# Substitutions in a nanobody directed at a bacterial DUF995 protein

The target is a bacterial DUF995 domain-containing protein. Its site comprises strands rich in aromatic and aliphatic side chains, together with neighbouring loops.

Target sequence: MKRMLLASAILALSAGAALADNLAGYYGNTVVITAPDGKVTKSKVNADKSYSSVLPDGTTTQGTWAWKDDKTACFTQVTPAPAADQAPACFAIDAHKVGDSWSTKTPDGKAEIKYSLVAG

Starting nanobody: QVQLVESGGGSVQAGGSLRLSCAASGSTLSNISMGWYRQAPGKQRELVAAISTGGITNYADFVKGRFTISRDNAKNTVYLQMNSLKPEDTAVYYCKATYYVPLVTAVRFDYWGQGTQVTVSS

Modelled complex:
Amino acid sequence: MKRMLLASAILALSAGAALADNLAGYYGNTVVITAPDGKVTKSKVNADKSYSSVLPDGTTTQGTWAWKDDKTACFTQVTPAPAADQAPACFAIDAHKVGDSWSTKTPDGKAEIKYSLVAG
Amino acid sequence: QVQLVESGGGSVQAGGSLRLSCAASGSTLSNISMGWYRQAPGKQRELVAAISTGGITNYADFVKGRFTISRDNAKNTVYLQMNSLKPEDTAVYYCKATYYVPLVTAVRFDYWGQGTQVTVSS
């Protein structure tokens, strides 16, 4: 009988420091994103590499994501089909947990985009 | 303040070449998509080429291998090498920068340059 060499559990010690998954707190949860005009989008980013968003008008976008490097994830829209000029969007990802709130500025520095991570 | 400044336009005979440049300033433009659009008189502005921060490119079908987009991220500058130019390429060429809201691909901010004229004589 083969011993199943699922020795990956044994090896958790050797690779543990390289497992900083900055999206881990997002899986199974919802990011509430408030645009400068006050409109709210709700996004889910999933461990299976899918993501979805519900826009302020109730319509949905869906797609996939992947790591570009240990801190940057790229998001590819699938549904609806992306615009002809739409390249994958890549972001530096900070780790968060349920109950966190944070903000970023728009590229021109003139407005804030607000985020909160909520359960479910 | 985000600013996009195009340069490199001008007049050229059919079959010639031009290289357009678009310099982005405002220090917050890392991790954005950049691209070139053109508008001929009486026509709608149309995509020519786009490039992501990671170098993923997209070209309009009419380019047919004649143009090449490239990016120097250290200078926040995008280039359009235009070869085998035709009279129908005559247009104002605009640089565009697009920022996508993190975790949401459907919400974005667009920034446009003032445009540079390209004129191709037969």

All structures and binding outcomes here are computed predictions, not assay measurements. Numbering is sequential along each chain and follows no antibody scheme. Each round modifies the running best, initially the starting nanobody.

## Round 1: V to L at position 101, T to K at position 105

In CDR3, V101 touches target I113, while T105 hydrogen-bonds to target Y51 and Q77. The variant's predicted binding is judged worse. L101 keeps its contact, but K105 shifts to target A87 and A89, suggesting that a long cation suits the aromatic site poorly.

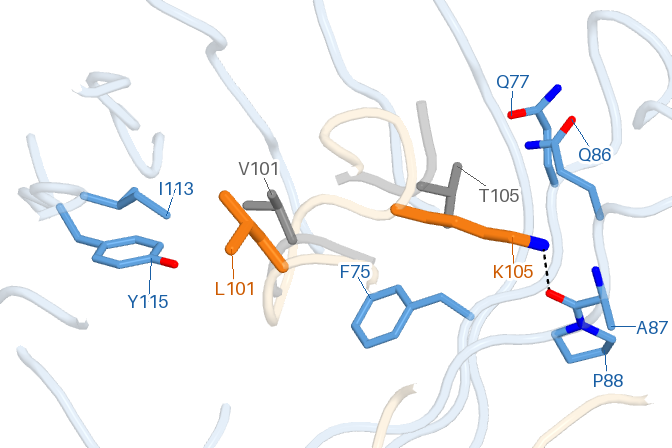
T to K at position 105 and V to L at position 101 (old gray, new orange), with target F75, A87 and I113 (blue). The close-ups each come from a single predicted structure, whose polar contacts are dashed; the text follows the consensus of the predictions, so the two can differ.

## Round 2: S to G at position 52, T to P at position 105

CDR2 S52 grazes target A87; T105 bonds to target Y51 and Q77. The pair makes predicted binding essentially no different and is not kept. G52 lacks steady contact, while P105 rests against target Y51 and F75, so packing may compensate for the lost hydrogen bonds.

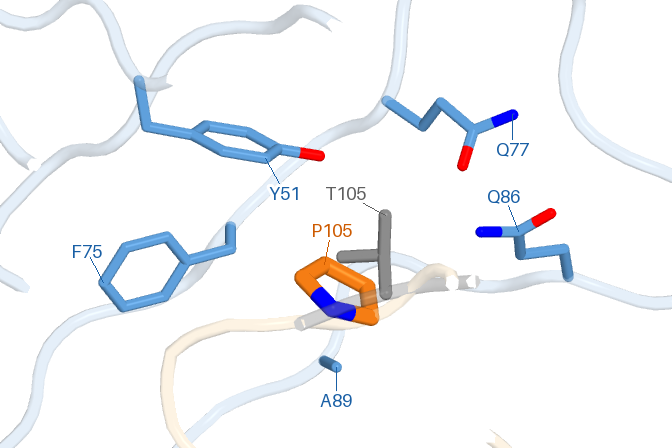
T to P at position 105, with target Y51 and F75.

## Round 3: P to V at position 102, T to S at position 105

CDR3 P102 meets target F91, and T105 meets target Y51, F75 and Q77. Modelled affinity trails that of the running best. V102 adds target Y115, but S105 keeps only its Y51 hydrogen bond. Lost packing or a looser loop may be responsible.

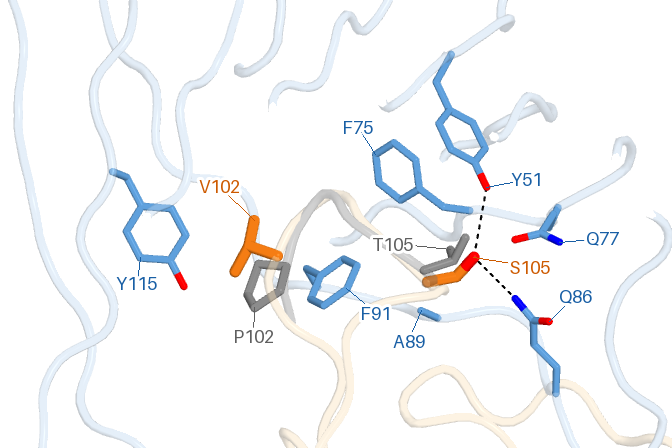
T to S at position 105 and P to V at position 102, with target Y51 and F91.

## Round 4: V to A at position 104, T to P at position 105, F to Y at position 109

V104 contacts target I33 and T41, T105 its aromatic site, and F109 target T106 and I113. The predicted effect is favorable, and all three are kept. A104 retains target T41, P105 meets target Y51 and F91, and Y109 moves to target P107. Binder P102 and L103 both gain target Y115, suggesting a better-seated loop, though no single substitution can be credited.

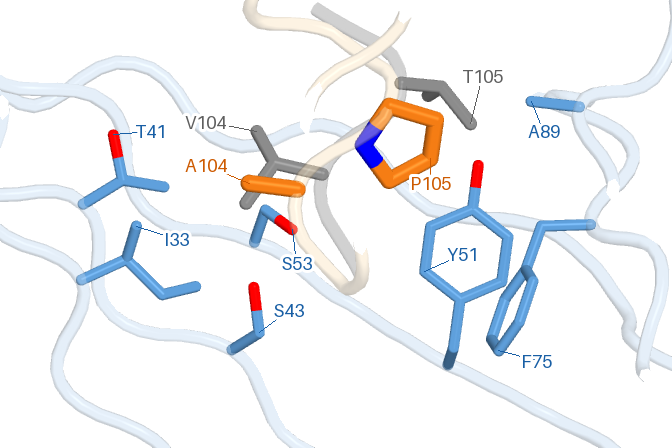
T to P at position 105 and V to A at position 104, with target T41 and Y51.

## Round 5: I to L at position 32, S to G at position 52

CDR1 I32 has no steady contact, and S52 brushes target P88. With both substitutions, the modelled complex appears more stable and becomes the running best. Neither new residue engages appreciably, but binder T53 gains a hydrogen bond to the target C90 backbone, perhaps because CDR2 settles differently.

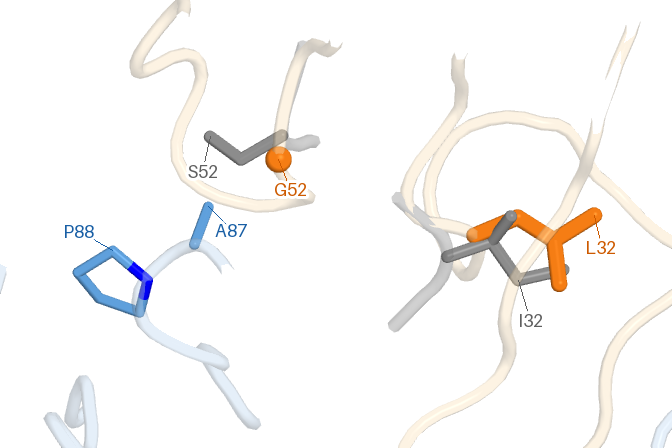
S to G at position 52 and I to L at position 32, with target A87 and P88.

## Round 6: N to R at position 31, I to T at position 56

CDR1 N31 lacks a steady partner; CDR2 I56 leans on target P88. The pair is expected to raise affinity and is carried forward. R31 hydrogen-bonds to the target K105 backbone, and the smaller T56 fits against target A87 and P88. Either could supply the gain.

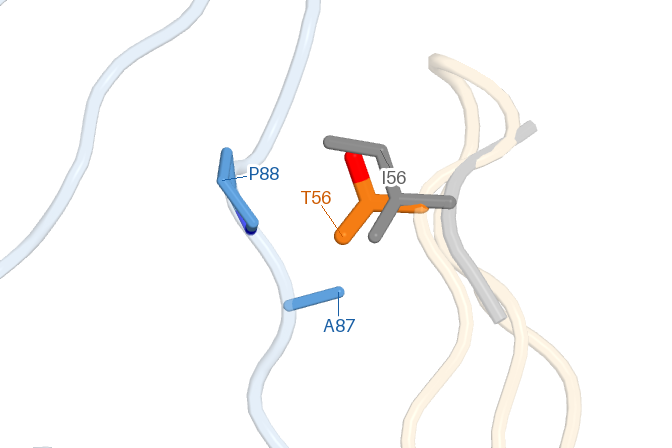
I to T at position 56, with target A87 and P88.

## Round 7: T to W at position 53, R to N at position 108

T53 bonds to target C90, and CDR3 R108 forms a salt bridge with target D85. Against the running best, predicted binding is worse. W53 lies against target T72 and C90, but this probably cannot repay the lost hydrogen bond and salt bridge.

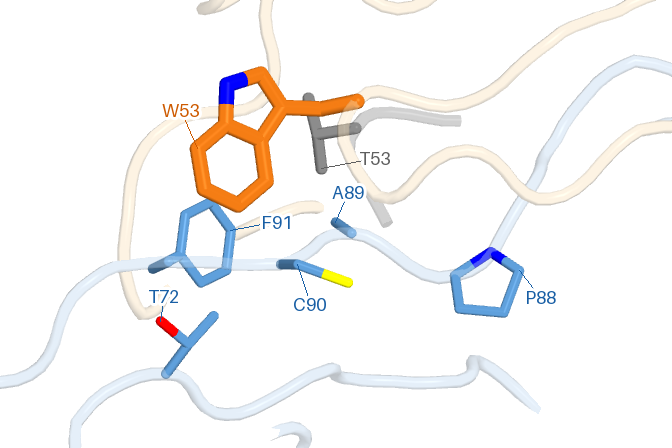
T to W at position 53, with target T72 and C90.

## Round 8: G to L at position 26, Y to W at position 99

CDR1 G26 skims target P107 and D108; CDR3 Y99 rests on P107. The substitutions leave computed binding about the same and are not retained. L26 makes no steady contact. W99 adds target T104, T106 and I113, possibly offset by binder S27 losing its hydrogen bond to target P107.

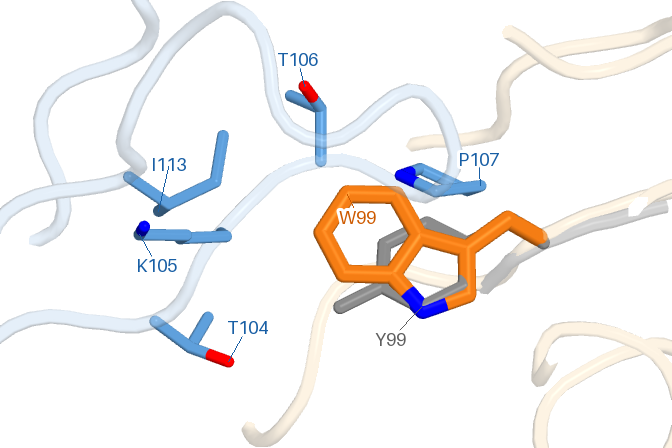
Y to W at position 99, with target T104, P107 and I113.

## Round 9: G to S at position 52, T to I at position 56

T56 sits against target A87 and P88, which G52 only grazes. The predicted affinity of this double reversion falls below that of the running best. Neither restored residue holds a contact, and binder A50 leaves target D85, suggesting that the larger pair fits this loop less closely.

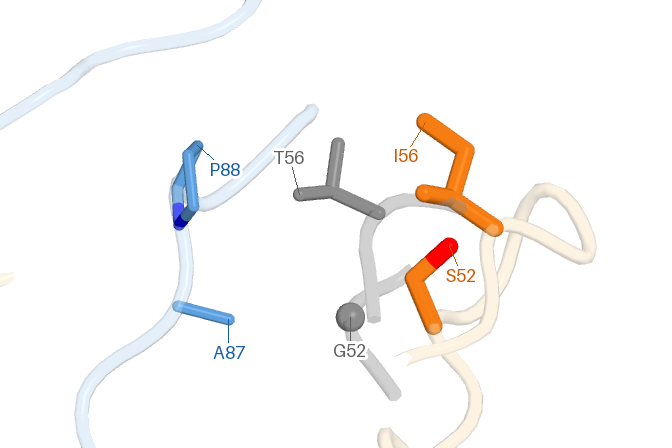
T to I at position 56 and G to S at position 52, with target A87 and P88.

## Round 10: S to A at position 27, Y to R at position 100

S27 hydrogen-bonds to the target P107 backbone; Y100 covers target Q86, A89 and F91. The computed effect is unfavorable. R100 keeps those partners and bonds to target A87, while A27 loses its hydrogen bond. The missing serine hydroxyl or aromatic ring may explain the decline.

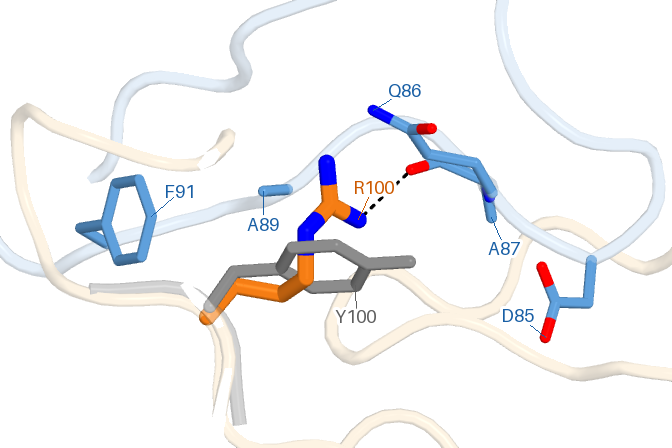
Y to R at position 100, with target Q86, A87 and F91.

## Round 11: Y to P at position 99, P to E at position 105, Y to F at position 111

Y99 and Y111 touch target P107; P105 touches target Y51 and F91. The modelled complex appears far less stable. P99 retains contact, F111 loses it, and E105 hydrogen-bonds to target Y51 and Q86. Placing a charge among aromatics and relocating a proline are both plausible costs.

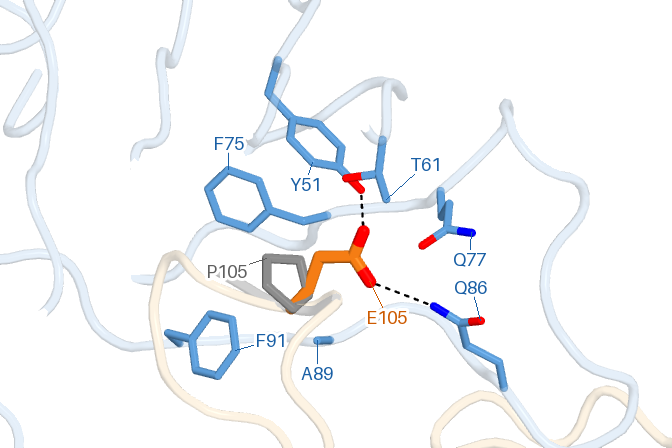
P to E at position 105, with target Y51, Q86 and F91.

## Round 12: R to S at position 31, G to R at position 54, Y to F at position 111

R31 bonds to target K105, CDR2 G54 brushes target K68 and C90, and Y111 meets target P107. These substitutions are expected to lower affinity. F111 keeps its contact, but S31 disengages and R54 approaches target K68, probably causing repulsion. Binder T53 and T56 also lose their holds.

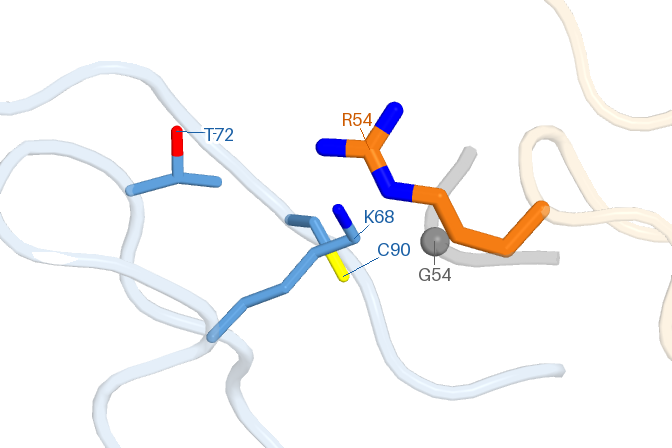
G to R at position 54, with target K68 and C90.

## Round 13: G to Q at position 54, P to W at position 105

G54 lies near target K68 and C90, and P105 against target Y51 and F91. Predicted binding is judged worse. Q54 hydrogen-bonds to target K68 and W105 spreads across the strands, yet binder T53 and T56 again lose contacts. The added bulk may displace CDR2.

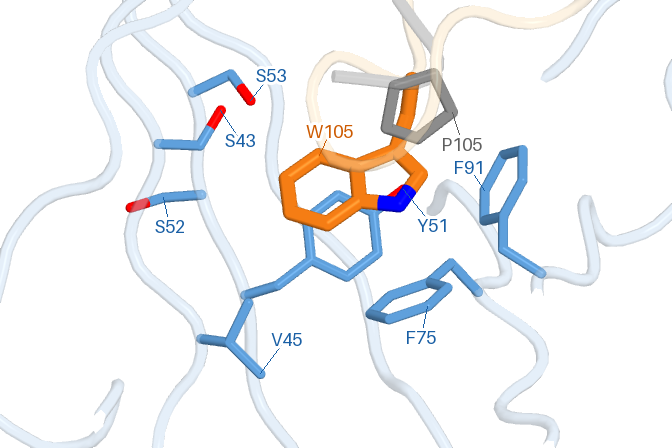
P to W at position 105, with target V45, Y51 and F75.

## Round 14: G to P at position 54, L to T at position 103

G54 skims target K68 and C90; CDR3 L103 nestles among target Y26, V31, F75 and Y115. The pair makes predicted binding weaker. T103 trades that cluster for target V45 and a backbone bond to target S53. P54 presses on target K68 and C90, while binder T53 loses its bond. Either loss could matter.

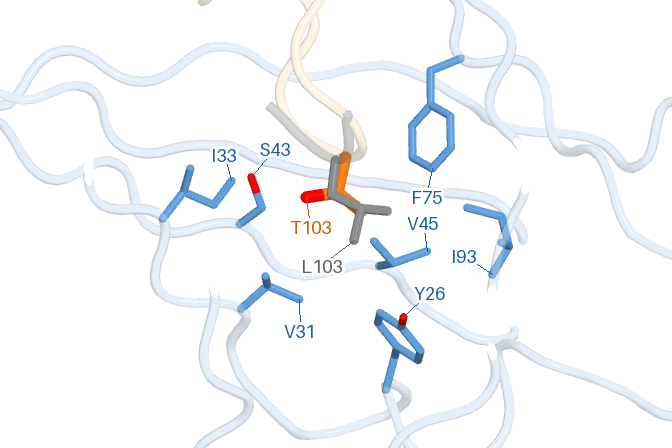
L to T at position 103, with target Y26, V31 and V45.

## Round 15: T to A at position 56, Y to H at position 99

T56 contacts target A87 and P88, and Y99 target P107. Computed affinity trails that of the running best. H99 preserves its contact but A56 has none, suggesting alanine is too short, although the smaller, more polar ring at 99 may contribute.

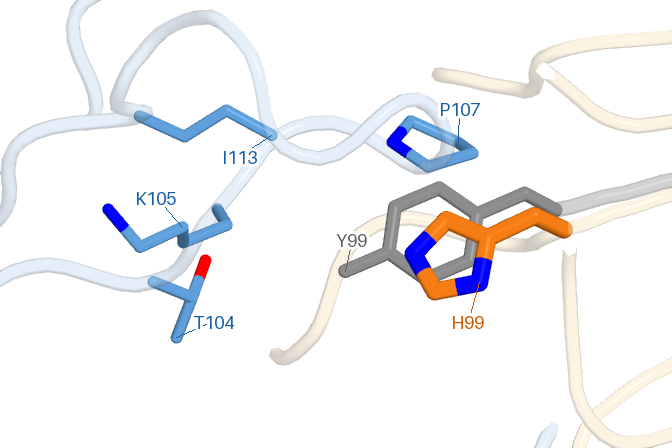
Y to H at position 99, with target P107.

## Round 16: L to G at position 103, A to N at position 106

L103 occupies its hydrophobic cluster, and A106 touches target L55 and T61. The predicted effect is strongly unfavorable. N106 keeps both partners, whereas G103 retains only its backbone bond to target S43. Losing leucine's packing is the likeliest cause, though it is not tested alone.

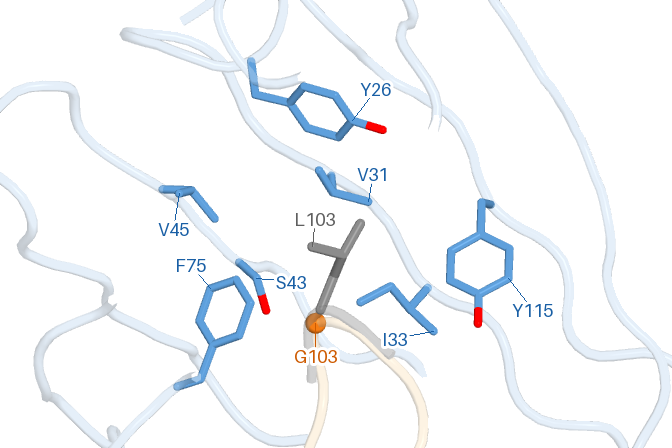
L to G at position 103, with target Y26, V31, F75 and Y115.

## The final design and the target's preferences

The overall best is the round 6 design, predicted to bind far better than the start. It carries R31, L32, G52, T56, A104, P105 and Y109.

Final sequence: QVQLVESGGGSVQAGGSLRLSCAASGSTLSRLSMGWYRQAPGKQRELVAAIGTGGTTNYADFVKGRFTISRDNAKNTVYLQMNSLKPEDTAVYYCKATYYVPLAPAVRYDYWGQGTQVTVSS

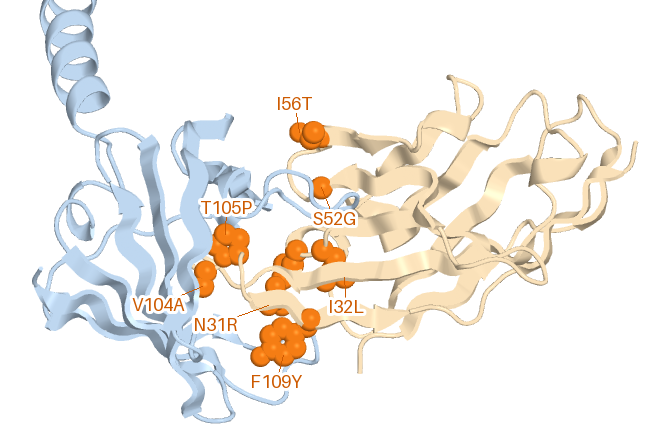
The final complex, with the target pale blue, the binder pale orange and substituted side chains as orange spheres.

Because substitutions come in groups, individual preferences are inferences. The predictions favor a nonpolar CDR3 tip on the target's strands: leucine at 103, proline at 102 and a compact residue such as proline at 105, supported by tyrosine at 100. Around it, binder Y37, K96 and R108 supply polar and cationic partners for target D85. Large aromatics at 99 and 111 meet target P107, and binder S27 and R31 hydrogen-bond to that loop's backbone. In CDR2, they favor glycine at 52 and 54 and threonine at 53 and 56.

The predictions disfavor variants that shrink 103, put charge, great bulk or serine at 105, add a side chain at 54, or remove the charge at 108. Additional contacts bring no expected benefit here when they cost these anchors.